The target is the large ribosomal subunit protein uL10 from Betaproteobacteria, or possibly one domain of it. The binding site ran along its C-terminal helices and took in nearby loops and strands. The binder was a 79-residue minibinder with two helices joined by a loop. All structures and binding outcomes here were computed, and none was measured.

Target sequence: MSLNLDSKKVVVAQVSETISTAQTVVVAEYAGVTVEKMTAIRKEARSKGVYLHVVKNTLARIAVQGTKFAPLADKMIGQLIYSVSDDPVAAAKVISDFAKANDKVKIVAGMYNEQLLDVAGVKQLAAIPSREELLAMVMGVMQQVPASFVRAVAALKDKKENEAA

Starting binder: DDDEEREKLAALGALKRELKAELEAEFDRIIDKAPGRFREVTREIIFEVREALFRQLDRAFRRAVREVRRESRRRRRRQ

Co-folded model of the target and the binder:
């Protein structure tokens, strides 16, 4: 369905506002992806604070004007989905994982810290461990500390008692 | 009993220092592997996690110290 002029202005304003608070924007082709897979990735993205937008390229070009993401306008060709986040790596991670799971999804470009990123750059950004990934590693270590300490101290105590005899 | 308590507390301190050193080495390794243009953002993410992590590790360590001291007091009361 085509949007009327007032609805297009609302869409542009919403996208521009979301982008204005974003730290990272990543763009990918998604043509041929099933509705089921699109629904799944939208749910995953929401849980990580990532906004996934499908917006007509002409509206997206208008929305990035006057923002630090204006250089992305030249990359807005084809059937595109936009991954947007105020987290430095989350938008790249969501799209990178989506592309790994779906051959039809192809990373096009991204922007982080006023730098235009090619496909390799987006993949490098996605490879940086997230806060959640680092915390998951830590939670395993924290759960093991009391148990391993108790066993080590018990073993040391038993050895000392035998030697003191 | 005071000597046993001291040895257990010293072992706890050594374990905490070793765990922190292991984690710091892993964080440094992650930062060193990061592409140069992303090294600063990698350092920032790790710093936030490191601060939260070491706070939680210190809490867990203090709890373990309290358990060692409580066990020692119980043993003295039974004698």
């Amino acid at each position: 369905m085509s949007l009327n002029l007032d609805s297009k202005k609302v869409v542009v304003a919403q996208v521009s506002e979301t982008i204005s608070t974003a730290q990272t924007v990543v763009v990918a082709e998604y043509a041929g992806v099933t509705v089921e897979k699109m629904t799944a990735i939208r749910k995953e993205a929401r849980s990580k604070g990532v906004y996934l937008h499908v917006v007509k390229n002409t509206l997206a070009r208008i929305a990035v004007q006057g923002t630090k993401f204006a250089p992305l306008a030249d990359k807005m060709i084809g059937q595109l989905i936009y991954s947007v986040s105020d987290d430095p790596v989350a938008a790249a991670k969501v799209i990178s994982d989506f592309a790994k799971a779906n051959d039809k999804v192809k990373i096009v470009a991204g922007m982080y810290n006023e730098q235009l990123l090619d496909v390799a750059g987006v993949k490098q950004l996605a490879a940086i461990p997230s806060r959640e990934e680092l915390l998951a590693m830590v939670m395993g270590v924290m759960q093991q500390v009391p148990a391993s300490f108790v066993r080590a101290v018990a073993a040391l105590k038993d050895k000392k008692e035998n030697e003191a005899a | 009993d005071d000597d046993e308590e001291r040895e257990k507390l010293a072992a706890l301190g050594a374990l905490k220092r070793e765990l922190k050193a292991e984690l710091e080495a892993e964080f440094d390794r992650i930062i060193d592997k990061a592409p140069g243009r992303f090294r600063e953002v990698t350092r920032e993410i790790i710093f936030e996690v490191r601060e939260a992590l070491f706070r939680q590790l210190d809490r867990a360590f203090r709890r373990a110290v309290r358990e060692v001291r409580r066990e020692s007091r119980r043993r003295r009361r039974r004698q």

The first mutant of the binder, Ile30→Val/Gln56→Glu, was predicted to strengthen binding. The starting design had no reliable docked position, whereas now Val30, on the first helix, rested against the target's Pro129 and Met137. Glu56, on the second helix, made no consistent contact. The smaller hydrophobic side chain may have fitted better, though the mutations were not tested separately. This became the best design so far.

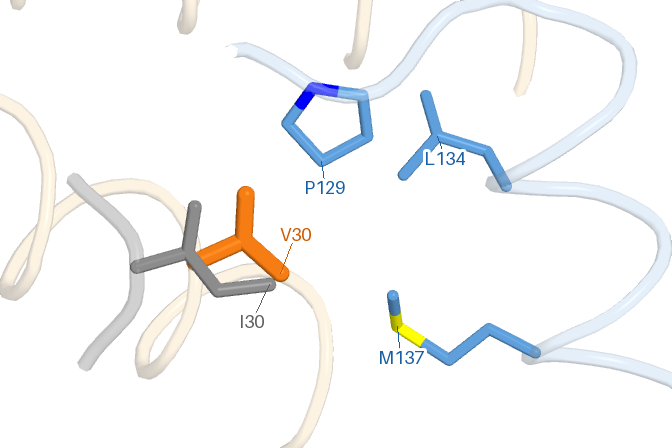
Ile30→Val beside the target's Pro129, Leu134 and Met137, with the old side chain in gray, the new one in orange and target residues in blue. Each close-up shows one of several predicted models, with close polar atoms joined by dashes; the text follows the consensus of the predictions, so the two can differ.

With Leu19→Trp/Val49→Leu, predicted binding was essentially unchanged, and neither mutation was kept. Leu19 had touched the target's Met142, while the larger tryptophan lay along Gln144, Val145 and Pro146 and hydrogen-bonded to the backbone of Gln143. On the second helix, Leu49 retained the target's Leu134 and traded Arg131 for Leu135. Both positions seemed to accept larger hydrophobic residues without benefit.

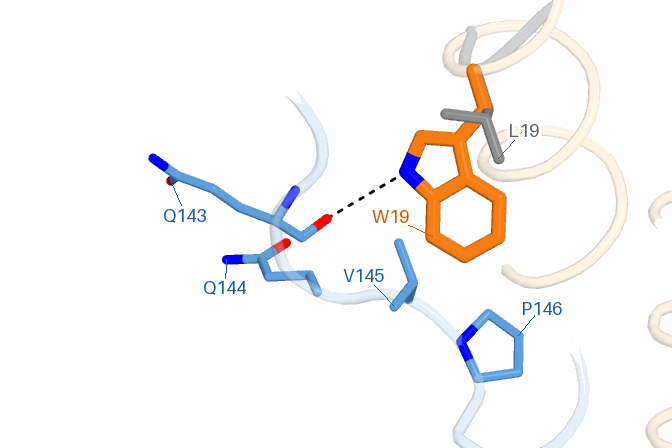
Leu19→Trp near the target's Gln143 to Pro146, with the old binder laid onto the new pose.

Leu23→Phe/Phe38→Tyr was expected to reduce affinity sharply, and the mutant could not be docked convincingly. Leu23 had sat against the target's Val138 and Val141. Phe38, in the binder's loop, had nestled among the target's Tyr112, Leu117, Gly121, Gln124, Leu125 and Ile128. A hydroxyl may be costly in that largely nonpolar pocket, or the new ring at 23 may have crowded the valines.

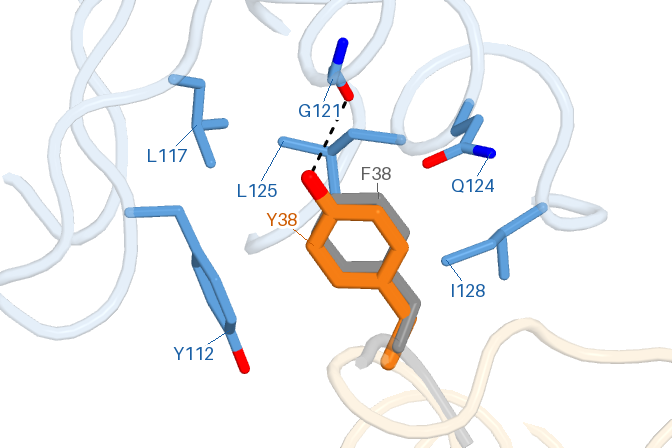
Phe38→Tyr among the target's Tyr112, Leu117, Gly121, Gln124, Leu125 and Ile128.

Ala11→Glu/Glu26→His scored about level with the best design so far and was set aside. Position 11 had no stable contact with either side chain, and His26 leaned on the target's Val141 as glutamate had. The binder's Leu15 lost touch with the target's Val145 at no apparent cost.

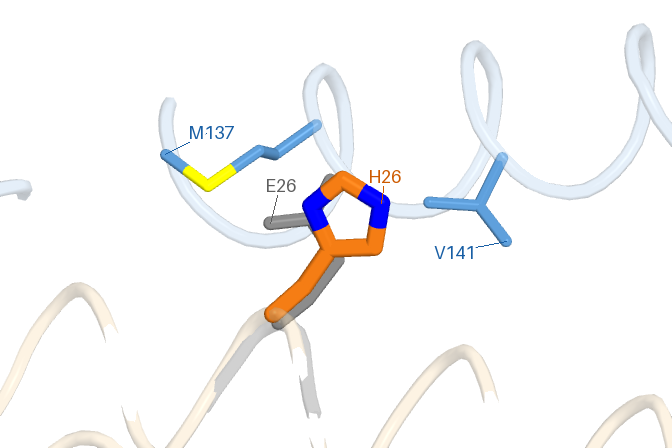
Glu26→His beside the target's Met137 and Val141.

For Leu19→Met/Glu22→Met/Glu26→Met/Val49→Gln, predicted affinity was lower, and no dependable pose remained. The methionines replaced residues that had lain on or grazed the target's Val141 and Met142. Val49 had met the target's Arg131 and Leu134, so a polar amide beside that leucine is a plausible culprit, though any of the mutations could have contributed.

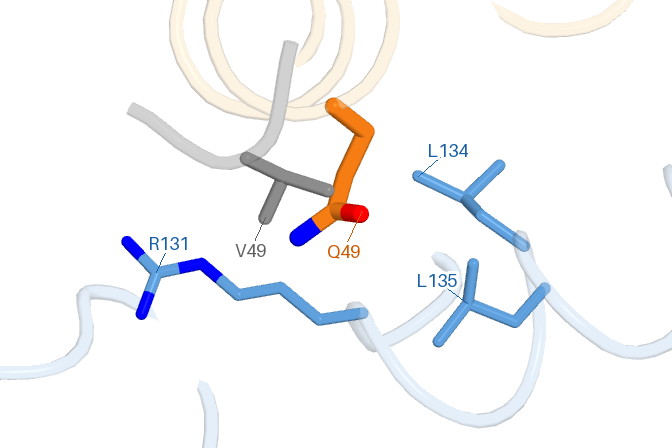
Val49→Gln near the target's Arg131, Leu134 and Leu135.

Leu12→Ala/Phe27→Gln was predicted to weaken binding greatly, leaving the binder's placement uncertain. Both mutations removed hydrophobic bulk from the first helix, where Leu12 had covered the target's Val153 and Phe27 its Val138. A methyl group and a polar amide were probably poor substitutes, although their shares of the loss could not be separated.

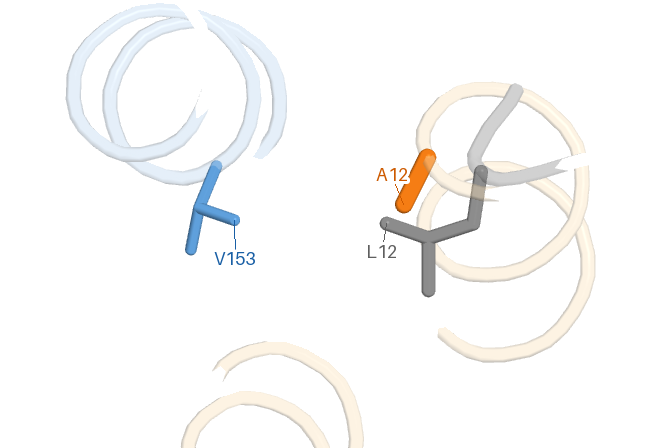
Leu12→Ala beside the target's Val153.

Ala11→Trp/Leu19→Gln/Pro35→Gln/Ile45→Trp scored far below the best design so far, again without a credible pose. Ala11 had made no lasting contact, but Leu19 had touched the target's Met142, Pro35 its Gln124, and Ile45 its Pro88 and Val89. Added polarity at 19, a looser binder loop or a bulky ring at 45 could each have been responsible.

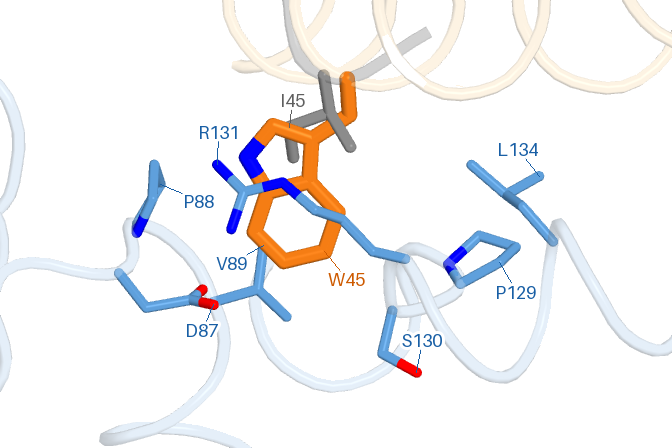
Ile45→Trp near the target's Pro88, Val89, Arg131 and Leu134.

Glu26→Met/Val41→Leu was expected to enhance affinity greatly and became the best design so far. Glu26 had lain against the target's Val141, whereas methionine settled on Met137, replacing a charge with a flexible nonpolar chain on a hydrophobic surface. Leu41, early in the second helix, kept valine's partners, the target's Pro88 and Tyr112, and perhaps filled the space by them more fully. The binder's Ile45 meanwhile lost its contact with Pro88.

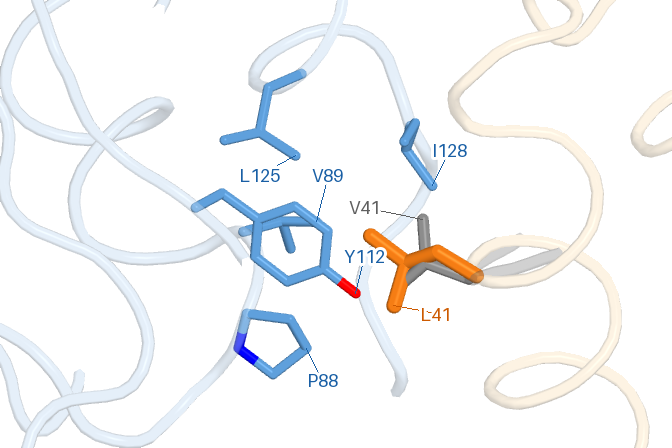
Val41→Leu beside the target's Pro88, Val89, Tyr112, Leu125 and Ile128.

Predicted binding was reduced by Arg37→Pro/Leu41→Val, so arginine and leucine stayed. Arg37, in the binder's loop, had hydrogen-bonded to the target's Gln124, and proline offered no replacement contact. Val41 still reached the target's Pro88 and Tyr112. The result fits a preference for leucine there, but the lost hydrogen bond could equally explain it.

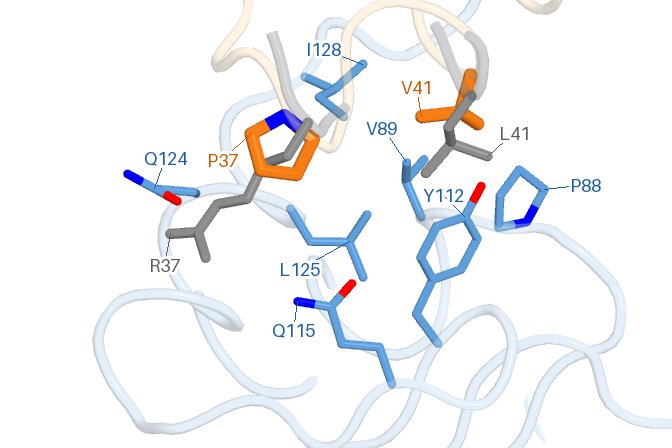
Leu41→Val and Arg37→Pro near the target's Pro88, Tyr112 and Gln124.

Glu4→Gln/Leu12→Asp left predicted affinity about the same and was not adopted. Glu4 had only brushed the target's Lys160, Leu12 had rested on its Phe149, and neither replacement held a contact. Leucine at 12 was evidently dispensable in this design, which hints that Phe27 mattered more in the earlier Leu12→Ala/Phe27→Gln mutant.

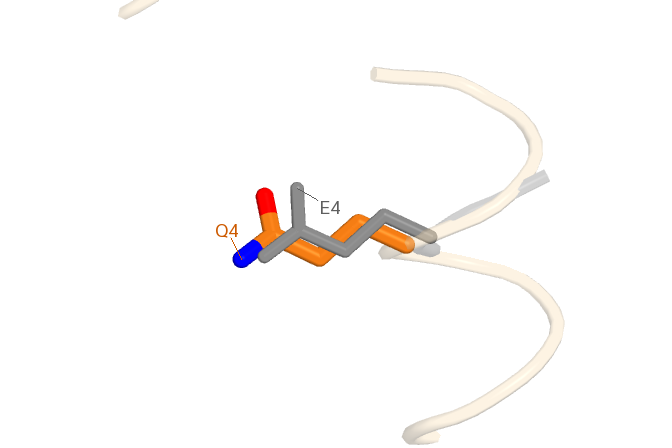
Glu4→Gln, with the old binder laid onto the new pose and no target residue close enough to draw.

With Leu19→Ile/Ile45→Leu/Leu53→Ala/Ala60→His, predicted binding was improved, giving a new best design so far. Ala60 had made no steady contact, but histidine reached the target's Val145, Pro146 and Phe149, plausibly extending the interface with its ring. Leu45 sat on the target's Pro88, where isoleucine had only skimmed nearby residues. Ile19 kept the target's Val145 but left Met142, and Ala53 still met Val138.

Elsewhere, the binder's Lys8 and Leu12 gained the target's Val153, and Leu15 gained Ser148. The binder's Leu23 and Val49 lost the target's Val138 and Arg131, respectively. The gain belongs to the mutations as a set.

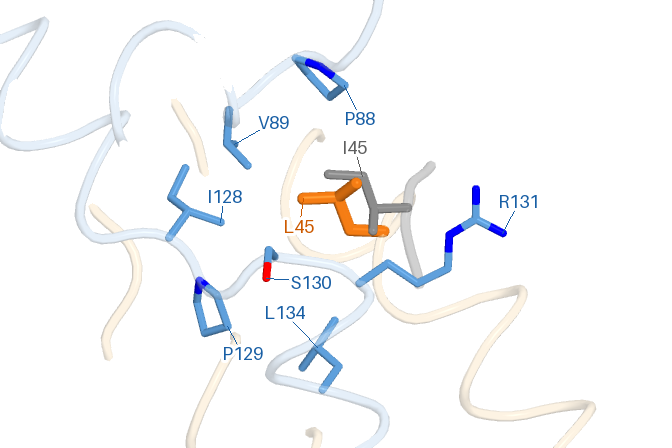
Ile45→Leu near the target's Pro88, Val89, Ile128, Arg131 and Leu134.

Arg43→Glu/Ala52→Leu made no appreciable difference to predicted binding and was dropped. Position 43 stayed out of the interface, which probably explains why reversing its charge was tolerated. Leu52 just grazed the target's Arg131 and Leu135, where alanine had no regular contact, and the binder's Ala11 picked up the target's Leu156.

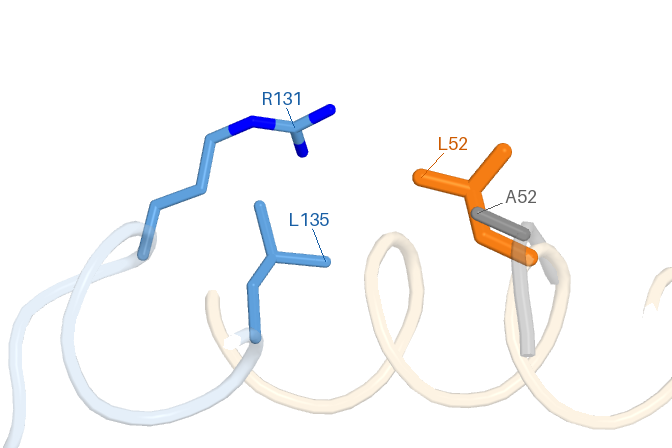
Ala52→Leu beside the target's Arg131 and Leu135.

Predicted affinity was much lower for Leu12→Gln/Glu22→Arg/Leu45→Glu/Glu48→Tyr, which had no trustworthy pose. Glu48 had formed a salt bridge with the target's Arg131, which tyrosine cannot do, and Glu45 put a charge where leucine had covered the target's Pro88. These seem likelier causes than the other mutations: Leu12 had touched the target's Phe149 and Val153 but had been replaceable before, and Glu22 had scarcely reached Val141.

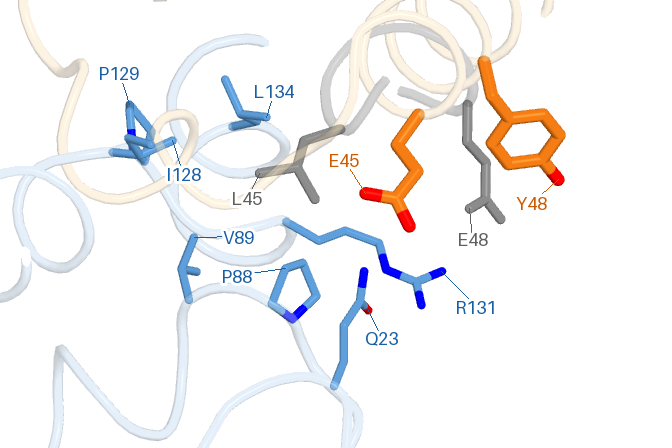
Leu45→Glu and Glu48→Tyr near the target's Pro88, Val89 and Arg131, with the mutant laid onto the earlier design's pose.

Leu41→Met/Thr42→Arg was predicted to weaken binding substantially. Met41 kept the target's Pro88 and Tyr112 and added Val89, while Arg42 touched Ile128 as threonine had. The binder's Ala11, Ala34 and Leu45 also gained partners, so the contacts do not explain the loss. A long, charged side chain may simply sit poorly against the target's Ile128.

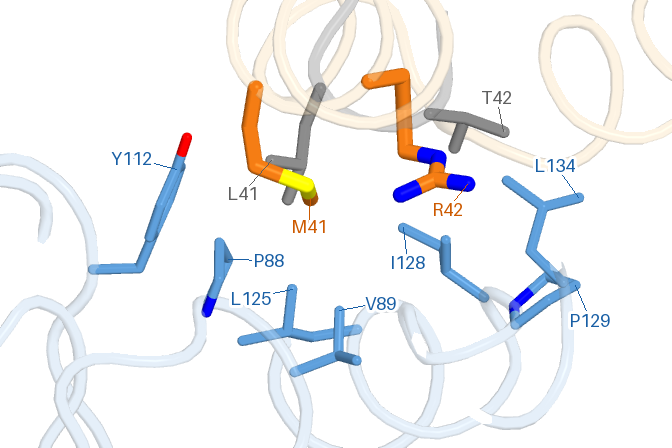
Leu41→Met and Thr42→Arg near the target's Pro88, Val89, Tyr112 and Ile128.

Leu45→Phe/Glu56→Arg/Leu57→Lys/Glu71→Gln scored below the best design so far. Leu57 had spanned the target's Met142, Val145 and Phe149, but lysine kept only Met142, suggesting that a charge suited this nonpolar patch badly. Phe45 spread from the target's Pro88 onto Val89, Ile128, Ser130 and Arg131. Position 56 shifted from the target's Met142 to Met139, and position 71 remained out of contact. Despite some gains elsewhere, the binder's Lys8, Leu12 and Lys16 lost contacts with the target's Val153 or Phe149.

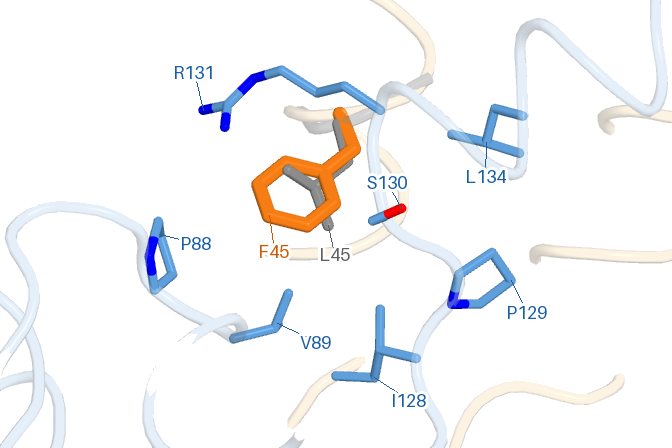
Leu45→Phe among the target's Pro88, Val89, Ile128, Ser130 and Arg131.

Lys8→Leu/Thr42→Tyr/Ala53→Trp/Glu56→Leu was expected to reduce affinity markedly. Leu8 kept lysine's partners, the target's Val153 and Leu156, while Leu56 lost Met142. Tyr42 added the target's Pro129 to Ile128, and Trp53 added Met142 to Val138. These large rings may have wedged the helices away, since the binder's Leu12, Lys16 and Met26 lost the target's Val153, Phe149 and Val138, respectively.

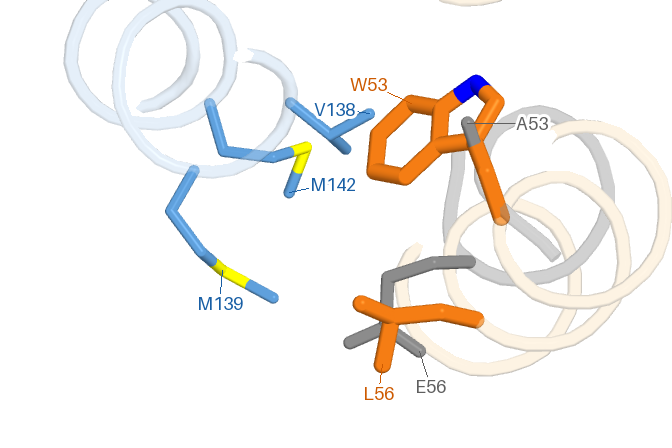
Ala53→Trp and Glu56→Leu beside the target's Val138, Met139 and Met142.

The best design overall therefore carried Leu19→Ile/Glu26→Met/Ile30→Val/Val41→Leu/Ile45→Leu/Leu53→Ala/Gln56→Glu/Ala60→His. It had a confidently modelled interface and was predicted to bind far more strongly than the start.

Final binder: DDDEEREKLAALGALKREIKAELEAMFDRVIDKAPGRFRELTRELIFEVREAAFRELDRHFRRAVREVRRESRRRRRRQ

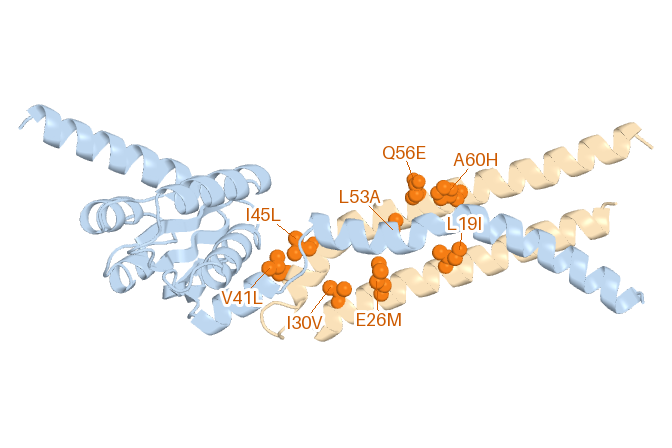
The whole final complex, with the target in pale blue, the binder in pale orange and side chains that differ from the start as orange spheres.

For this target, the predictions favor a long hydrophobic face. The binder's Leu23, Met26, Phe27, Val30, Val49 and Ala53 covered the target's helix from Leu134 to Val141. Further along, the binder's Ile19, Leu57, His60 and Phe61 gathered around the target's Val145 and Phe149. At the binder's turn, the preferred arrangement was phenylalanine at 38 in the pocket by the target's Tyr112, with leucines at 41 and 45 against Pro88. Polar pairings completed the model: the binder's Arg37 with the target's Gln124, Glu48 with Arg131, and Glu7 with Lys160.

The predictions argue against polar or charged replacements at binder positions 27, 45, 49 and 57, a hydroxyl at 38, and large side chains at 42, with caution also about rings at 23, 45 and 53. Each of these came with other mutations, so the warnings are inferences. Binder positions 4, 11, 12, 43 and 52 tolerated at least one substitution. Throughout, predicted affinity seemed to depend more on a close, chemically matched fit than on touching more of the target.